# Problems in Binder Design: A Nanobody Against a CHRD Domain-Containing Protein

The target is a CHRD domain-containing protein from Paraburkholderia, and the binder is a nanobody; each chain is numbered sequentially as shown.

Target sequence: MTVSISRRALMLFAGLALSGTMTLAQAAPVSFTVPLTGDQEVPPVQTPGSGTANLTYDASTHVVTWNITFSGLTAPATMSHFHGPAPVGKNANVKIWLSQKGSMELTSPFSGQATLSADEAQMFESGNMYVNVHTKTNPNGEIRGQVMPPKGN

Starting nanobody sequence: QVQLVESGGGLVQPGGSLRLSCAASGFTSSDYALGWFRQDPGKEREFVAALNTKFGSTAYADSVKGRFTISRDNAKNTLYLQMNNPKPEDTAVYYCARKSGLYNWVSPSDYDYWGQGTQVTVSS

Folding the sequences together gives this model.
Amino acid sequence: MTVSISRRALMLFAGLALSGTMTLAQAAPVSFTVPLTGDQEVPPVQTPGSGTANLTYDASTHVVTWNITFSGLTAPATMSHFHGPAPVGKNANVKIWLSQKGSMELTSPFSGQATLSADEAQMFESGNMYVNVHTKTNPNGEIRGQVMPPKGN
Amino acid sequence: QVQLVESGGGLVQPGGSLRLSCAASGFTSSDYALGWFRQDPGKEREFVAALNTKFGSTAYADSVKGRFTISRDNAKNTLYLQMNNPKPEDTAVYYCARKSGLYNWVSPSDYDYWGQGTQVTVSS
Repeated sequence: MTVSISRRALMLFAGLALSGTMTLAQAAPVSFTVPLTGDQEVPPVQTPGSGTANLTYDASTHVVTWNITFSGLTAPATMSHFHGPAPVGKNANVKIWLSQKGSMELTSPFSGQATLSADEAQMFESGNMYVNVHTKTNPNGEIRGQVMPPKGN
Repeated sequence: QVQLVESGGGLVQPGGSLRLSCAASGFTSSDYALGWFRQDPGKEREFVAALNTKFGSTAYADSVKGRFTISRDNAKNTLYLQMNNPKPEDTAVYYCARKSGLYNWVSPSDYDYWGQGTQVTVSS
């Protein structure tokens, strides 16, 4: 009885203290992976290369953070971007540089962050962006992955 | 008809490993997500990990990230949860679930098919 009351009181008080930030829990950043393959390029690229974009997205701030790895590409990587708006099977213009803009040398792994505009956030949240990694032999892209955020709680 | 059957639950020691399986059948498209959720008695179901089957994207709850790995054998239509370094707080009934569509794949309220669950107990 007293232990249950103490536990309930502590959990309710701790829950209320943590729930004092309840609105922040709905806005908590969400992490997910995006596999990068040649098969997802348009048109498909035959390559042994592959990669993974590890993304974290905060819907309340529109901040996206990336950590991207790749290996086995047919030539040195040059650039990487988010492109949109594009569903699977469509190409789109660059929206966000994931690699350093102005550089044609890109090594794995690489990371960064950006704050998306409202329009970019809409594309991102609706699954209408993709990650691309370009190489000297595939200047339009060698490996690609559709960005489908899980919409965290 | 969609069916999800979990297996592989049981007793595991902290720091050990356990692999859960979910045999999935009755699916007619690739536009869905599969997930692992867990539940303690008297609590709501909690997201553990999910996989977007069309694109292969994965997501994990912070509490299991780096320790648990979700994967899928497309040929066998089987979803796995590899549980490495389990902790006593990972003790729960684990459910496999499926969601139509490719959005909102971490919320249990958006999942439309559920397995019967498999008990995992991590000894203290």

Every structure and every effect on binding described here was computed by a structure prediction model, not measured.

## 1. T to S at position 58

Problem: The starting nanobody is the first working design. In its CDR2 loop, T is replaced by S at position 58, which keeps the hydroxyl and drops a methyl. Does the mutant improve on it?

Solution: No, the mutant scores below the working design, which stays. T58 pairs backbone to backbone with the target's T33 and also hydrogen-bonds to T33 through its side chain. With S58 the model finds no placement it trusts. Since S can also hydrogen-bond, the contacts alone don't explain the drop.

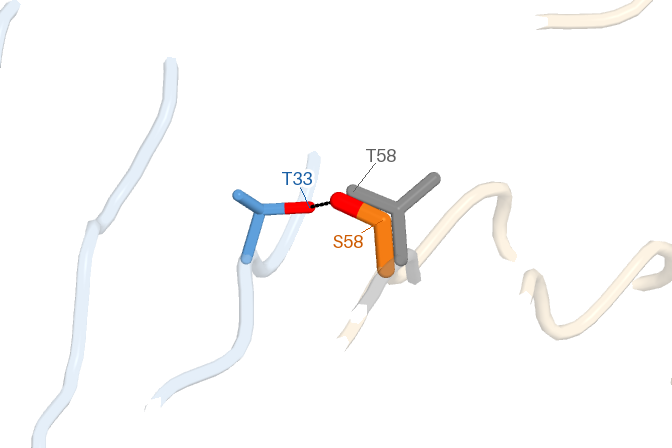
T to S at position 58, near target residue T33, with the old side chain in gray, the new one in orange and the target's residues in blue. Here and below, any dashes link polar atoms that lie close in one sampled model; a bond that most other predictions lack is treated as absent in the text.

## 2. W to S at position 105

Problem: In CDR3, W at position 105 gives way to S, trading a large aromatic side chain for a small polar one. What happens to the complex?

Solution: The replacement is predicted to stabilize the complex, and the mutant becomes the working design. W105 lies against target P149 and P150 and hydrogen-bonds to the backbone of M148 and P149. S105 gives that up for a hydrogen bond to the backbone of K151. The whole pose shifts: Y60 now pairs with the backbone of target S31, and Y103 reaches K151. Perhaps the smaller side chain lets the nanobody settle more closely elsewhere.

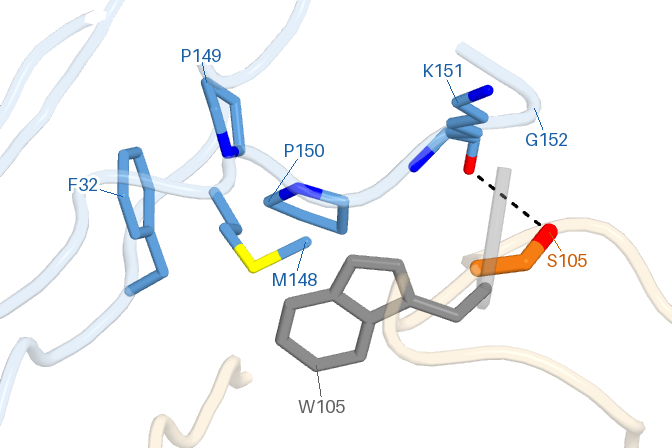
W to S at position 105, with target residues M148, P149, P150 and K151 among those drawn.

## 3. F to V at position 55

Problem: F at position 55 in CDR2 is replaced by V, which is still nonpolar but smaller and not aromatic. Is that enough?

Solution: It is expected to hurt badly, so the working design is unchanged. F55 sits against target Q40, V88 and M148, whereas the model has no reliable pose for V55. A likely reason is size: V is probably too small to cover the same surface.

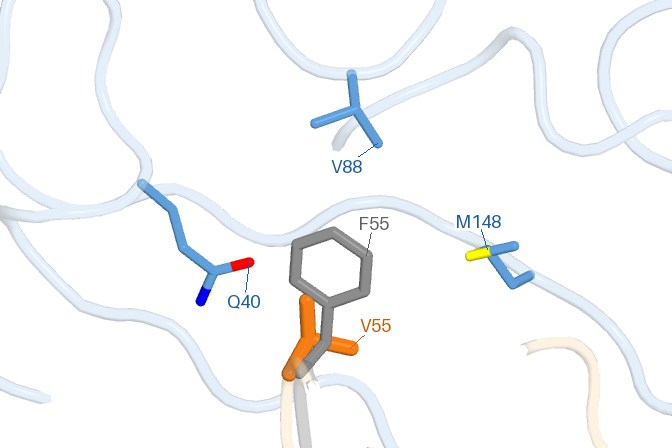
F to V at position 55, laid onto the earlier design's pose, with target residues Q40, V88 and M148.

## 4. L to F at position 102 and Y to R at position 103

Problem: Two neighbors in CDR3 change together. L becomes F at position 102, and Y becomes R at position 103. Is the double mutant better?

Solution: By the model, it is more likely to bind than its parent, and it takes over as the working design. F102 stays against target M148, as L102 did. Y103's side chain hydrogen-bonds to the backbone of S126; R103's bonds instead to the backbone of E125 and P149, while still touching M148 and K151. R103 may also benefit from its positive charge near acidic E125, but this trial can't divide the gain between the two replacements.

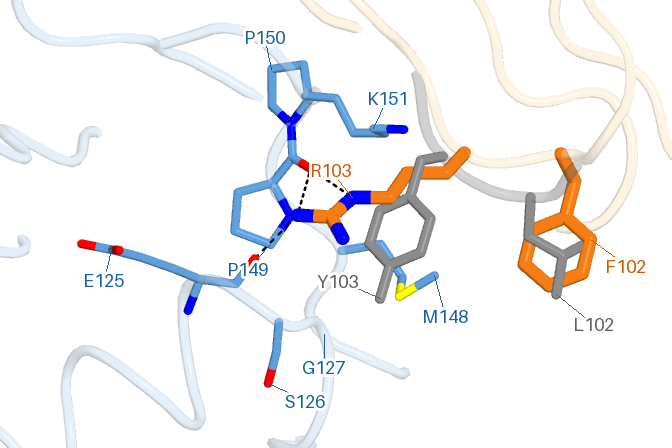
L to F at position 102 and Y to R at position 103, with target residues E125, S126, M148, P149 and K151 among those drawn.

## 5. R to Y at position 103

Problem: Position 103 returns from R to Y while F102 stays. Does the working design need the R?

Solution: It appears so, because the mutant scores far below the working design, which is kept. Y103 regains its hydrogen bond to the backbone of S126 and still touches M148 and K151, but the bonds to E125 and P149 are gone. Losing the positive charge beside E125 is a plausible cause. With F102 in place, then, R103 matters a great deal.

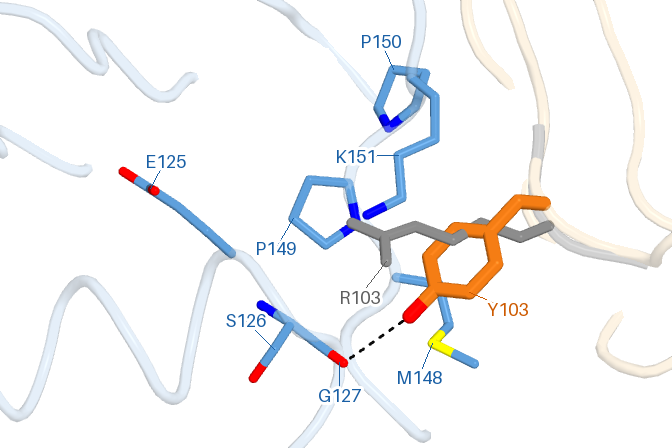
R to Y at position 103, with target residues E125, S126, M148, P149 and K151 among those drawn.

## 6. G to Q at position 56 and N to R at position 104

Problem: Q replaces G at position 56 in CDR2, and R replaces N at position 104 in CDR3. Can the interface take two longer side chains?

Solution: The pair is predicted to destabilize the complex severely, and the working design stands. G56 makes only slight contact with target T33 and P35. N104 rests on P150 and pairs backbone to backbone with K151. Neither new residue is placed with confidence. Both side chains add bulk, but the pair doesn't show which one does the damage.

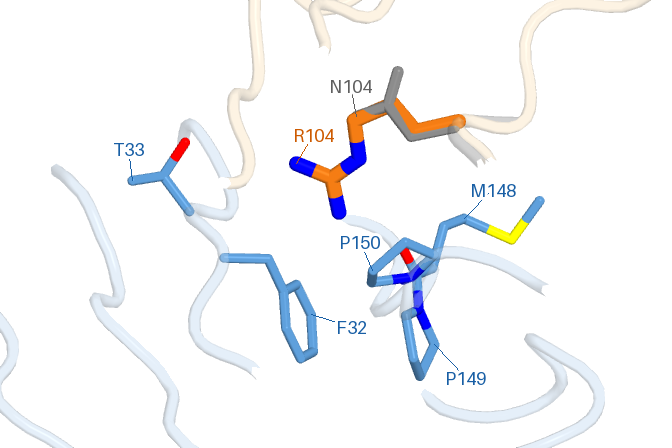
N to R at position 104, laid onto the earlier design's pose, with target residues T33, M148 and P150 among those drawn.

## 7. R to V at position 103

Problem: At position 103, R is now exchanged for V, which is short, nonpolar and uncharged. How does the mutant fare?

Solution: Much worse: it is far less likely to bind, by the model, and the working design is retained. V's side chain can't form the hydrogen bonds that R103 makes to the backbone of E125 and P149, and the model offers no dependable pose. The loss of both polarity and charge fits the result.

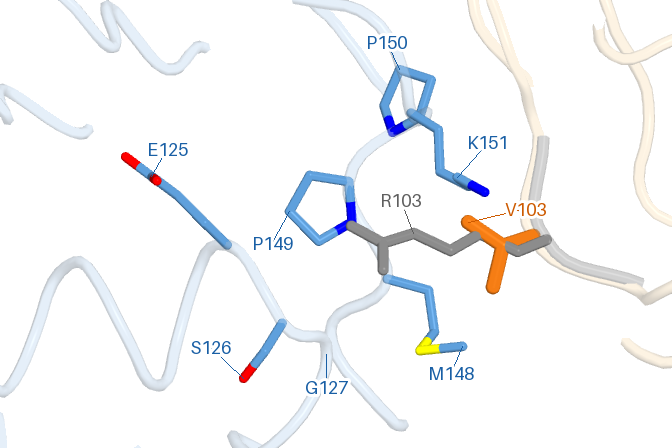
R to V at position 103, laid onto the earlier design's pose, with target residues E125, M148, P149 and K151 among those drawn.

## 8. S to N at position 57

Problem: In CDR2, S at position 57 is replaced by N, a somewhat larger polar residue. Is it an improvement?

Solution: The mutant scores below the working design, which carries on. Yet N57 keeps the side-chain hydrogen bond that S57 makes to the backbone of target T33. The only recorded loss is nearby, where F55 no longer touches Q40. That is thin evidence, and the contacts don't really account for the result.

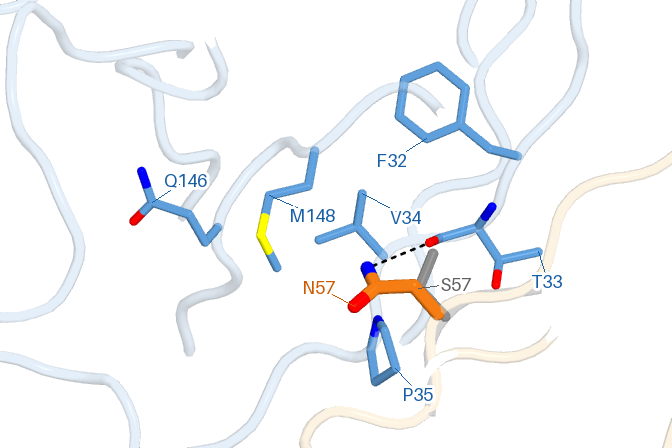
S to N at position 57, with target residues F32, T33, V34 and M148 among those drawn.

## 9. R to F at position 103

Problem: F replaces R at position 103, offering a large aromatic surface without charge. Can broad contact stand in for R?

Solution: Not according to the prediction, which expects the replacement to hurt greatly; the working design remains. F103 does touch plenty of the target: S126, G127, M148, P149 and K151. What it lacks is R103's hydrogen bonding to E125 and P149, along with its positive charge. Here, more surface contact doesn't mean a better score.

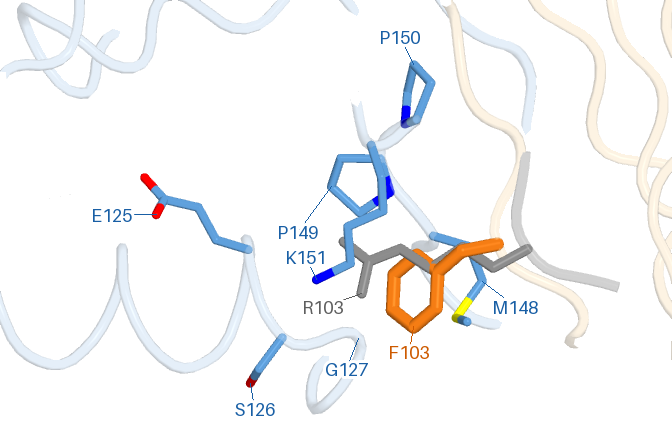
R to F at position 103, with target residues E125, S126, M148, P149 and K151 among those drawn.

## 10. N to R at position 104

Problem: The replacement of N by R at position 104 is now made alone, with G56 untouched. What does it do?

Solution: By itself it scores far below the working design, which is not displaced. N104's contact with P150 and its backbone pairing with K151 give way to a pose the model can't settle. R may be unwelcome because it brings a positive charge close to K151, which is also positive. This replacement is thus enough to spoil the design, while the effect of Q56 remains unknown.

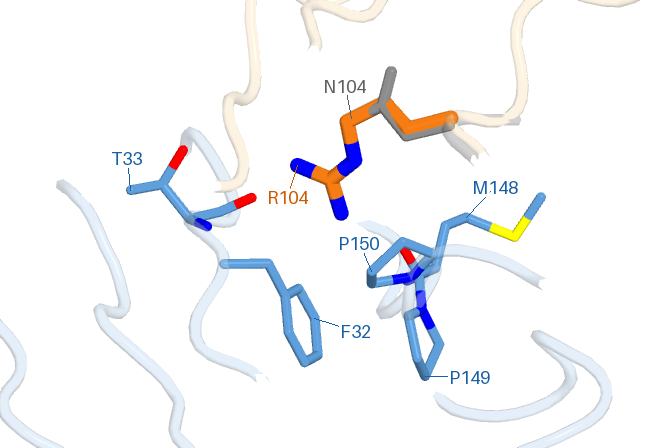
N to R at position 104 alone, laid onto the earlier design's pose, with target residues T33, M148 and P150 among those drawn.

## 11. S to I at position 57

Problem: Position 57 changes again, this time from S to I, which is nonpolar and can't hydrogen-bond through its side chain. Gain or loss?

Solution: A gain: the replacement is predicted to stabilize the complex, and the mutant becomes the working design. S57's hydrogen bond to T33 disappears, as do two of T58's bonds to T33, though T58's backbone pairing survives. In return, I57 lies against target F32, V34 and M148. All three are nonpolar, so a greasy side chain probably suits them better than a polar one.

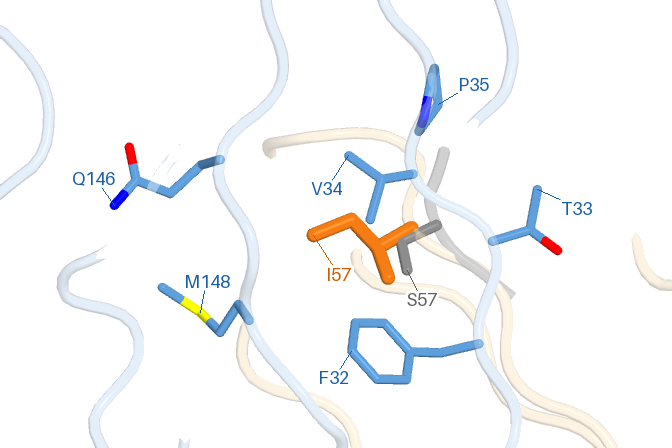
S to I at position 57, with target residues F32, T33, V34 and M148 among those drawn.

## 12. F to N at position 55 and S to W at position 105

Problem: F becomes N at position 55, and position 105 goes back from S to W. Does this double mutant compete?

Solution: It is far less likely to bind, by the model, and the working design holds. F55 covers target V88 and Q146, while S105 only grazes P150 and K151. Neither replacement gets a trustworthy position. N is polar and smaller than F, which may contribute, but the two effects can't be separated here.

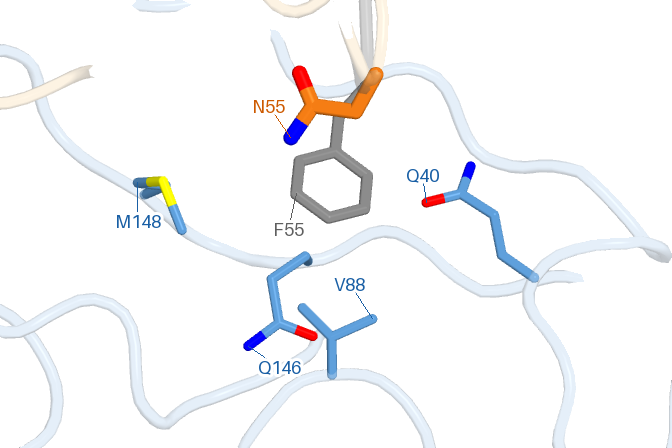
F to N at position 55, laid onto the earlier design's pose, with target residues Q40, V88, Q146 and M148.

## 13. A to W at position 59

Problem: At position 59 in CDR2, the small A is replaced by W, the largest side chain. Is there room?

Solution: Probably not, as the mutant scores far below the working design, which is kept. A59 sits snugly against target F32 and P150. For W59 the model reaches no convincing pose, and sheer bulk is the simplest explanation.

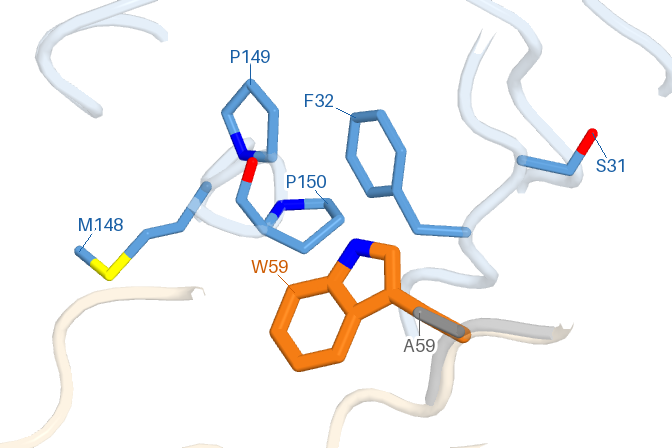
A to W at position 59, laid onto the earlier design's pose, with target residues F32 and P150 among those drawn.

## 14. I to R at position 57

Problem: I at position 57 is replaced by R, which is long and charged. Can it hold the same spot?

Solution: The replacement is predicted to destabilize the complex strongly, leaving the working design in place. I57's contacts with F32, V34 and M148 have no reliable counterpart in the mutant. A charge is likely a poor match for that nonpolar patch.

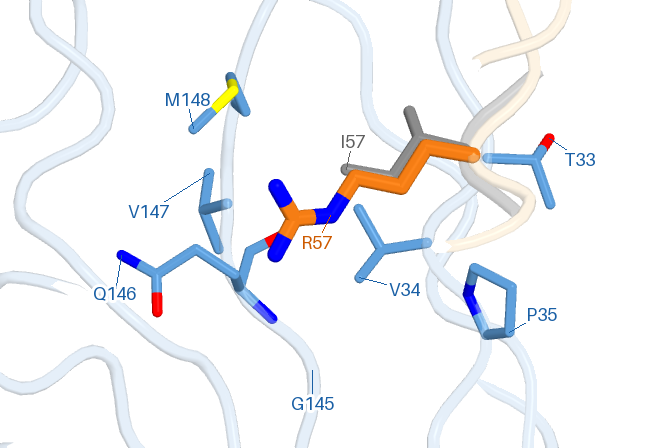
I to R at position 57, laid onto the earlier design's pose, with target residues V34, Q146 and M148 among those drawn.

## 15. F to S at position 55

Problem: F at position 55 is replaced by S, small and polar, with nothing else changed. What follows?

Solution: A large loss is expected, and the working design stays. F55's contacts with V88 and Q146 are not replaced by any pose the model trusts. S probably has too little surface to do the work of the aromatic ring.

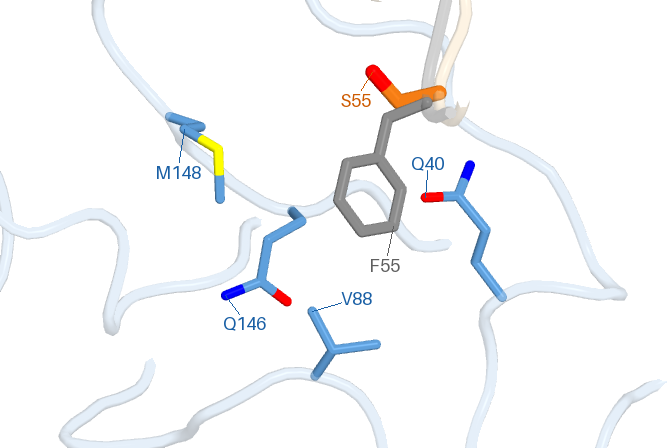
F to S at position 55, laid onto the earlier design's pose, with target residues Q40, V88, Q146 and M148.

## The best design

The overall best is the mutant from Problem 11, which carries I57, F102, R103 and S105. It scores far above the starting nanobody, and its predicted interface is confident.

Final nanobody sequence: QVQLVESGGGLVQPGGSLRLSCAASGFTSSDYALGWFRQDPGKEREFVAALNTKFGITAYADSVKGRFTISRDNAKNTLYLQMNNPKPEDTAVYYCARKSGFRNSVSPSDYDYWGQGTQVTVSS

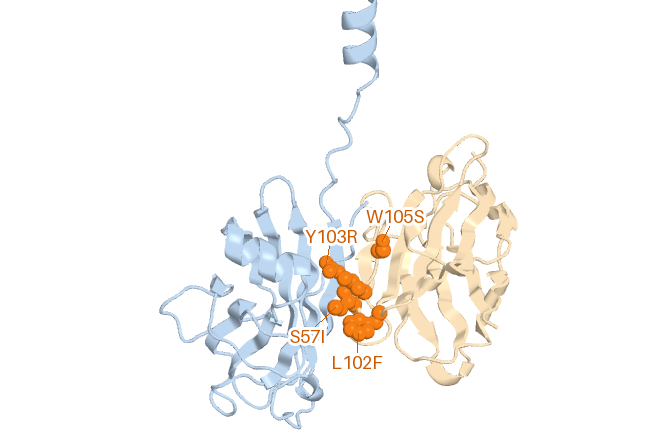
The whole final complex, with the target in pale blue, the binder in pale orange and the side chains that differ from the start as orange spheres.

## What this target wants from a binder

The predictions favor a nanobody whose CDR2 lies along the target's F32 to V34 strand and whose CDR3 follows its M148 to N153 loop.

In CDR2, position 55 wants the aromatic F against V88 and Q146; V and S each fail alone, and N fails alongside another change. Position 57 favors nonpolar I over S, N or R. Position 58 prefers T to S, for reasons the contacts leave unclear, and position 59 should stay small.

In CDR3, position 103 wants R, whose side chain reaches the backbone of E125 and P149; Y, V and F all score far lower. Position 104 should keep N and avoid R, close as it is to K151. Small S beats W at position 105 in the original setting, though W's return was tried only together with the loss of F55. F102 touches M148, but its own share of the gain was never isolated.

Above all, avoid bulk at position 59, charge at positions 57 and 104, and the loss of the ring at position 55. Don't judge a mutant by its contact count either: F103 touches much of the target and still scores poorly.